Biochemist: The target is a DUF2750 domain-containing protein from Macrococcus bovicus: MIEKMTDEVPQLSQIIDVYKGGNKPKLGKWSFYPIKDKEFMKETALDLLEINKRNDYKDYFIIAHDKEESYLGISKKDGKLYCWCDWPEVEPQLMFENISELIAVYKRLPDYSSSNEQQSYLTEKLLQYEGLYYLFNPDIEYIAGNYSIEYFPQITFLYWDSEDKAKNYRKGNWDSFEIRYVERKEFIEMHLADFLDNDDYIGFNWKMDYEIDISPENFLNDF

The starting design is a 64-residue minibinder: SIFRQALVNLRKKFKKKKGRGMSKGKAREIERLLNRVADLLKEGDPDNDPEIISLIRQIRELLR

The two are predicted to dock like this:
Amino acid sequence: MIEKMTDEVPQLSQIIDVYKGGNKPKLGKWSFYPIKDKEFMKETALDLLEINKRNDYKDYFIIAHDKEESYLGISKKDGKLYCWCDWPEVEPQLMFENISELIAVYKRLPDYSSSNEQQSYLTEKLLQYEGLYYLFNPDIEYIAGNYSIEYFPQITFLYWDSEDKAKNYRKGNWDSFEIRYVERKEFIEMHLADFLDNDDYIGFNWKMDYEIDISPENFLNDF
Amino acid sequence: SIFRQALVNLRKKFKKKKGRGMSKGKAREIERLLNRVADLLKEGDPDNDPEIISLIRQIRELLR
């Protein structure tokens, strides 16, 4: 049954397992569109068809949304997962290779109550260093960062306690970025101030994409 | 792409600074430059990269 519909809309084969636990599954902030009737594809077609009829981004098949009307979709061209939102307008941004990667990210992220404790711990660790390393593109004056999985479209900007850790992260899109160093005082007065102003986040010692986002407000609570 | 992420970041900075008081002329110029970057990114032509870089630098200077 589902196999017949995945032949016509192959993107649906990725999300079948998400619905094993119920008709309106969630992964973190992402609420998947419901299925009606007896078969997954019939219910998905009713509700997923309606939202996808309204979809301005014709190359994408919408599968989920958040409370702020951001969308998660599967590209019809490459089968990968993209996120976008209408207000403010953010065009589709590549986030995950597939649904399995998204699920794996949420399995390794702490739940909400543990996240606050881990942010506080990471903030304290970060502040023990005289300075931090980061990746910087001098052409566009931009610090390397990643869209936050939980706070999309906000960006988590990345810092490391050592040059080697920054170097290990400098791959793919970051190949051309320079390793820079910022002293703790300048980090607090310039970088952190900018993130507070923009509602952006901080990532510390990330080894892979989508680890813990540190709210810059944690640094204000250290008083 | 990194240019698309930078555009999102600049739009957020613009919105924040506009809300704290910015001349109408400066705001219109920044908005025009942001829209130009967005248009060039839609074309998807890597030959546009030098113009995109130049526009991003101009926007950052105006937002300084």

How does it sit?

Structural biologist: Binder helix 1 lies across the target's Tyr142, Tyr147 and Ile155, with basic side chains reaching Asp194, Asp197, Asp199 and Asp200. Helix 3 meets the target from Asp139 to Glu141. Every structure and binding change here is computed, with no measurement to confirm it.

Biochemist: The binder's Ala6 rests against the target's Tyr142. If Ala6 to Thr were the only difference, would predicted binding stay the same?

Structural biologist: No, it would fall sharply, with no reliable bound structure. A polar hydroxyl may be unwelcome against that ring.

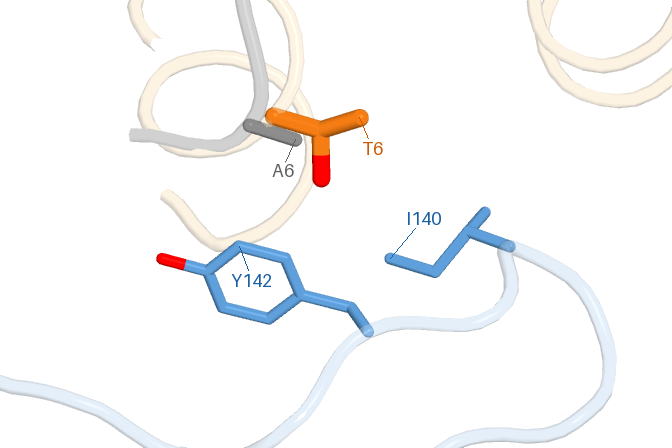
Ala6 to Thr near Ile140 and Tyr142, with the old side chain gray, the new one orange and target residues blue. These views use one predicted model apiece and draw its polar contacts as dashes; the text goes by what most predictions agree on, which may be fewer bonds.

Biochemist: Val8 touches the target's Val90 and Tyr147. What does Val8 to His do to predicted affinity?

Structural biologist: It raises it. Histidine keeps those neighbors, reaches Pro153 and Ile155, and hydrogen-bonds to the Pro153 backbone. A ring that both packs and bonds probably suits this spot. This design becomes the parent sequence.

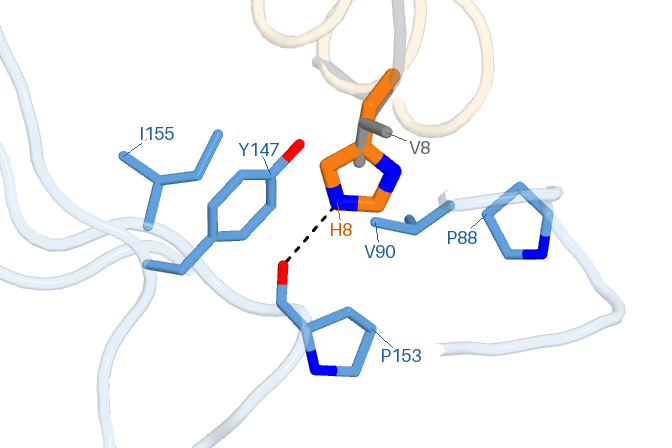
Val8 to His beside the target's Val90, Tyr147, Pro153 and Ile155.

Biochemist: Arg20 forms a salt bridge with the target's Asp197. Assume Arg20 to Gln. Is binding predicted to drop?

Structural biologist: No, it stays about level. Glutamine hydrogen-bonds to Asp197, so the charge seems dispensable. The parent sequence stands.

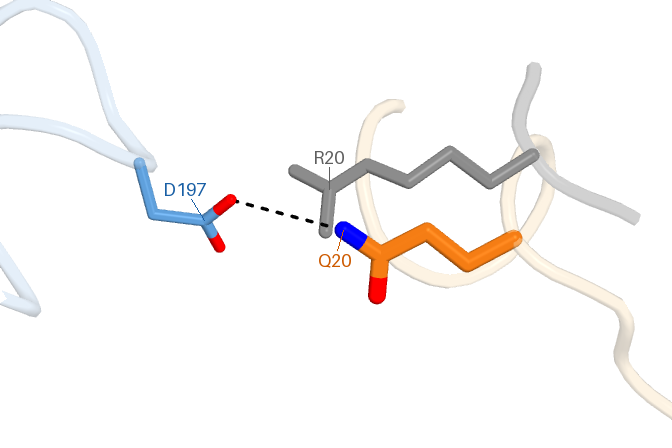
Arg20 to Gln beside the target's Asp197.

Biochemist: Gln5 lies against the target's Tyr142, Tyr147 and Ile155, hydrogen-bonding to Tyr142 and the Gly145 backbone. Is Gln5 to Phe predicted to bind more tightly or more loosely?

Structural biologist: Much more loosely. The ring touches Tyr142, Asn146, Tyr147 and Trp174 but cannot replace the amide's hydrogen bonds, which probably outweighs the packing.

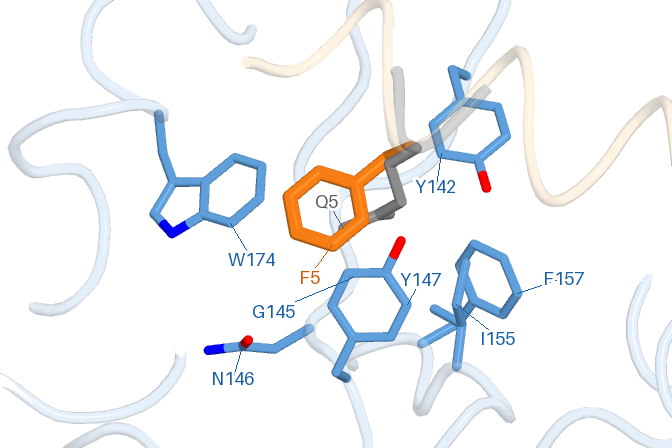
Gln5 to Phe among the target's Tyr142, Gly145, Tyr147 and Trp174.

Biochemist: Phe3 leans on the target's Ile140. Is Phe3 to Arg a predicted upgrade?

Structural biologist: No, it's a sideways move, and isn't kept. Arginine also touches Ile140, so an aromatic ring appears unnecessary.

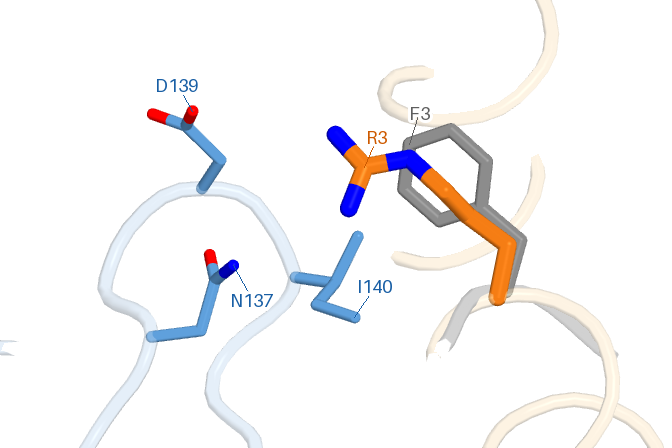
Phe3 to Arg near the target's Asn137, Asp139 and Ile140.

Biochemist: Lys12 pairs with the target's Asp200 and hydrogen-bonds to Gln154 and the Asn198 backbone. Does Lys12 to Arg cost any predicted binding?

Structural biologist: No, it gains. Arginine keeps the Asp200 and Asn198 bonds and packs against Pro88, Pro153 and Gln154, while the binder's His8 trades Pro153 and Tyr147 for hydrogen bonds to Glu91. The broad guanidinium may fill the space better. The parent sequence now carries His8 and Arg12.

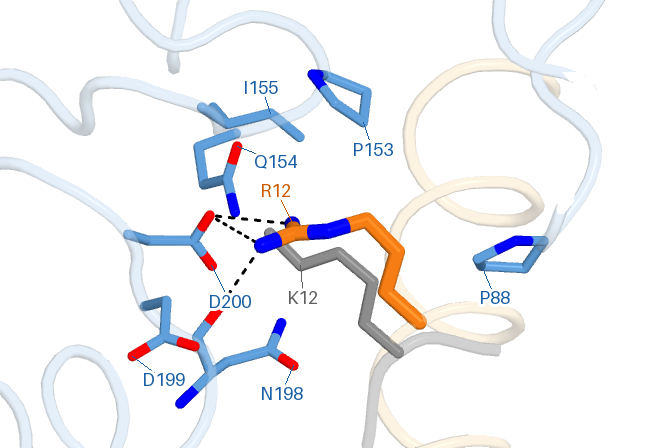
Lys12 to Arg among the target's Pro88, Pro153, Gln154, Asn198 and Asp200.

Biochemist: Ile2 nestles against the target's Ile140, Tyr142, Trp174 and Phe177. With Ile2 to Leu alone, would predicted binding be unchanged?

Structural biologist: No, it would decrease. Leucine picks up Asn137 but loses Trp174, suggesting that this hydrophobic patch is sensitive to side-chain shape.

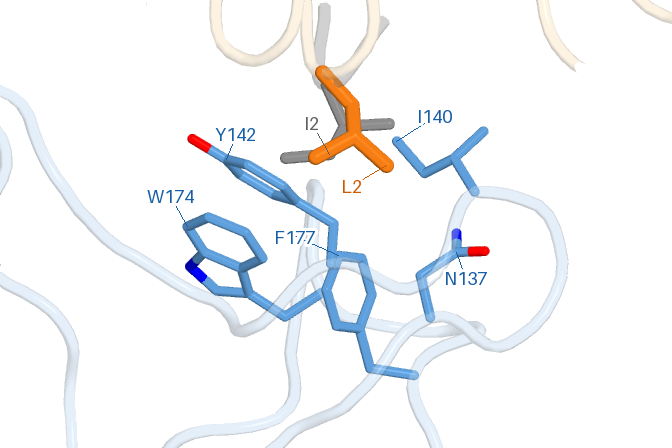
Ile2 to Leu beside the target's Asn137, Ile140, Tyr142, Trp174 and Phe177.

Biochemist: On helix 3, Arg57 hydrogen-bonds to the target backbone at Pro138 and Asp139. How does Arg57 to Tyr affect predicted affinity?

Structural biologist: It reduces it greatly, leaving no trustworthy model of the complex. Tyrosine presumably cannot reproduce arginine's hydrogen bonding to that acidic loop.

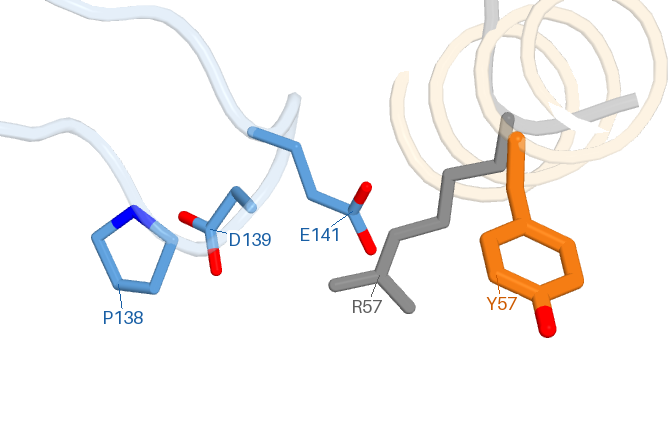
Arg57 to Tyr near the target's Pro138, Asp139 and Glu141.

Biochemist: Asn9 touches the target's Tyr142 and Ile155 and hydrogen-bonds to Asp200. Suppose we introduce Asn9 to Trp. Is binding expected to drop?

Structural biologist: No, it's expected to rise. Tryptophan retains those contacts and reaches Phe157. The indole likely buries more hydrophobic surface while its NH serves Asp200. Trp9 joins the parent sequence.

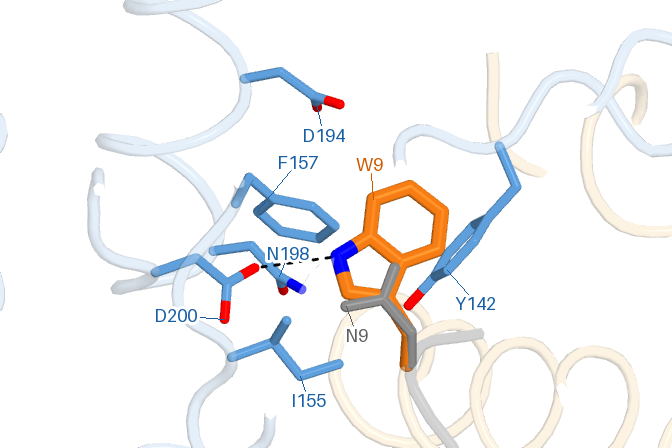
Asn9 to Trp among the target's Tyr142, Ile155, Phe157 and Asp200.

Biochemist: Phe14 has no lasting contact with the target. Is Phe14 to His modelled as tighter or looser?

Structural biologist: Neither; it roughly matches the parent sequence, which stays. Histidine doesn't engage the target either, which probably explains it.

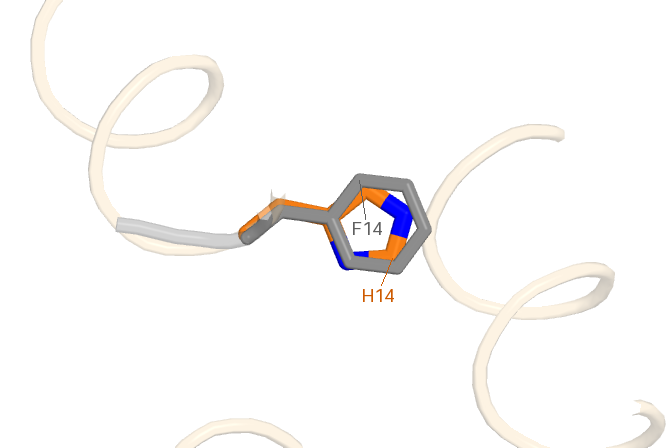
Phe14 to His, with no target residue close enough to draw.

Biochemist: Back to Gln5, bonded to the target's Tyr142 and Gly145. Is Gln5 to Trp a predicted upgrade?

Structural biologist: No, it's a large downgrade, and no dependable binding arrangement emerges. The bulky indole probably cannot mimic the amide's bonding geometry.

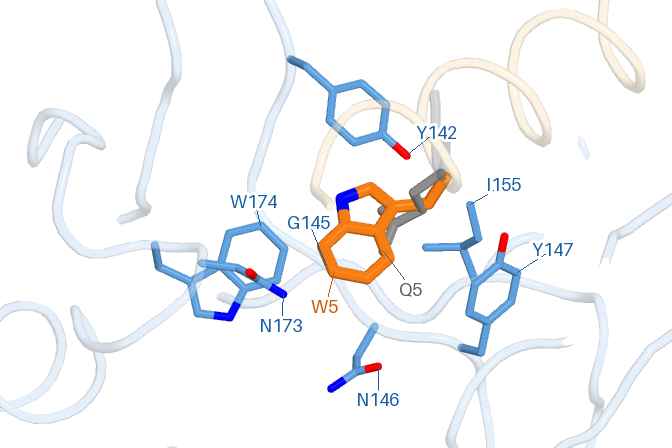
Gln5 to Trp near the target's Tyr142, Gly145, Tyr147 and Trp174.

Biochemist: Ala6 still sits against the target's Tyr142. Does Ala6 to Val cost anything in predicted binding?

Structural biologist: No, binding roughly holds, and alanine stays. Valine also rests on Tyr142. It resembles threonine in shape, which points to the hydroxyl as the earlier problem, though the parent sequence has changed since.

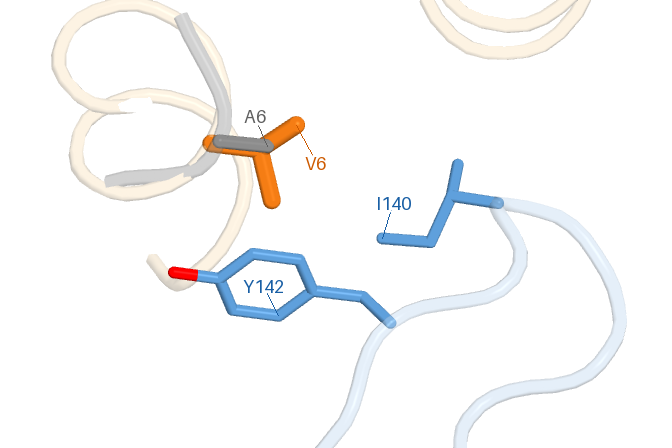
Ala6 to Val beside the target's Ile140 and Tyr142.

Biochemist: At that same Tyr142 contact, if Ala6 to Leu were the only edit, would predicted binding remain the same?

Structural biologist: No, it would decline. Leucine adds the target's Ile140, but the binder's Ile2 loses that contact and His8 loses its Glu91 bonds. The larger side chain may nudge the helix out of place.

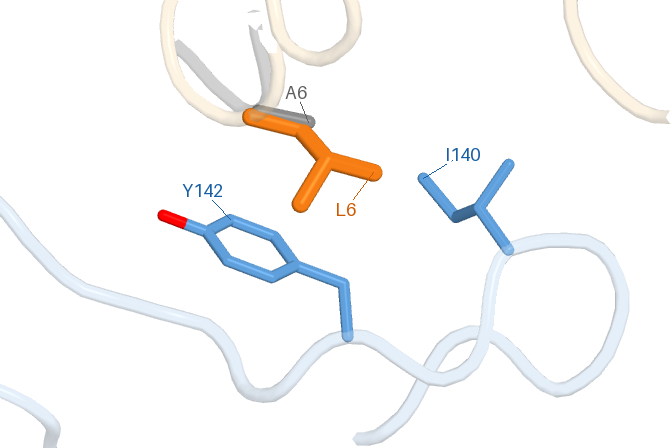
Ala6 to Leu beside the target's Ile140 and Tyr142.

Biochemist: Gln5 packs as well as bonds, touching the target's Tyr142, Tyr147 and Ile155. What does Gln5 to Val do to computed affinity?

Structural biologist: It lowers it steeply. Valine keeps Tyr147 and Ile155 but loses Tyr142 and the hydrogen bonds, so bulk alone is unlikely to explain this position's sensitivity.

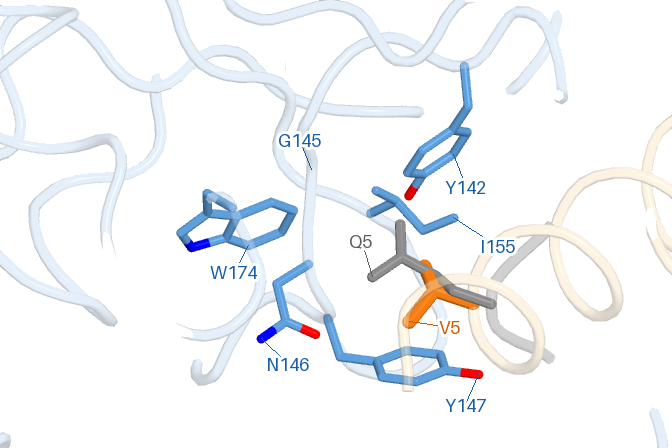
Gln5 to Val near the target's Tyr142, Gly145, Tyr147 and Ile155.

Biochemist: Ile56, on helix 3, presses on the target's Ile140. Given Ile56 to Gly, is binding predicted to drop?

Structural biologist: Yes, it drops. That contact disappears, the binder's Ile53 also loses Ile140, and Arg57 loses its Asp139 backbone bond. Glycine probably leaves a gap and may loosen the helix.

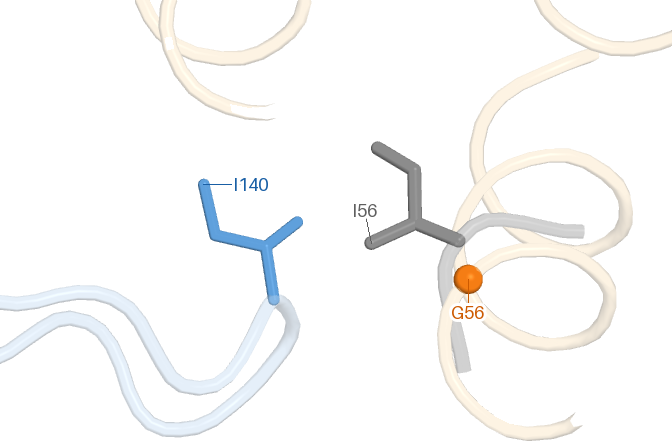
Ile56 to Gly beside the target's Ile140.

Biochemist: And Gln5 to Tyr, replacing the amide that bonds to the target's Tyr142 and Gly145: tighter or looser in the prediction?

Structural biologist: Looser, though less drastically than the other edits there. Tyrosine packs against Tyr142, Tyr147 and Trp174 and hydrogen-bonds to Asn146, perhaps partly compensating for glutamine's lost bonds.

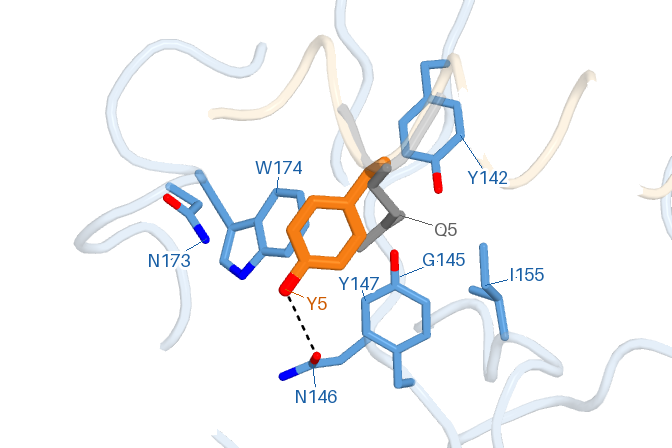
Gln5 to Tyr among the target's Tyr142, Asn146, Tyr147 and Trp174.

Biochemist: Which design is best overall?

Structural biologist: The one combining Val8 to His, Lys12 to Arg and Asn9 to Trp. It is predicted to bind far better than the start, with a confidently modelled interface: SIFRQALHWLRRKFKKKKGRGMSKGKAREIERLLNRVADLLKEGDPDNDPEIISLIRQIRELLR

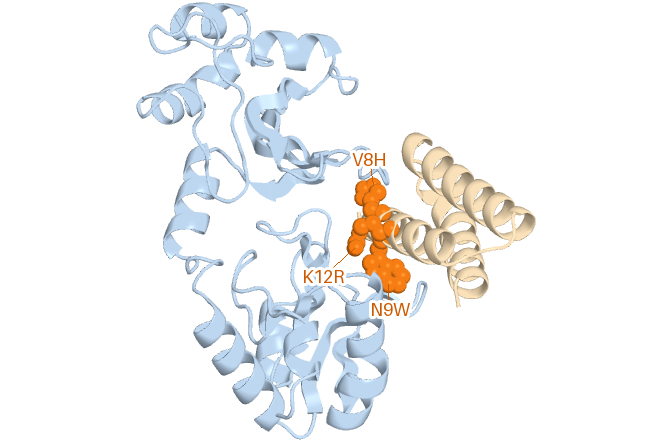
The final complex, target pale blue and binder pale orange, with side chains that differ from the start as orange spheres.

Biochemist: So what does this target want from a binder?

Structural biologist: On helix 1, the predictions favor Gln5, bonded to the target's Tyr142 and Gly145 backbone, and Ile2 against the patch around Trp174. They also favor side chains that combine packing with polar bonds: His8 by Val90 and Glu91, Trp9 by Phe157 and Asp200, and Arg12 between Pro88 and Asp200. Position 6 suits something small and nonpolar, alanine or valine. On helix 3, they favor Ile56 on the target's Ile140 and Arg57 bonded to the neighboring backbone.

Binder positions 3, 14 and 20 tolerate the edits tried. The predictions argue against aromatic residues or valine at 5, threonine or leucine at 6, leucine at 2, glycine at 56 and tyrosine at 57.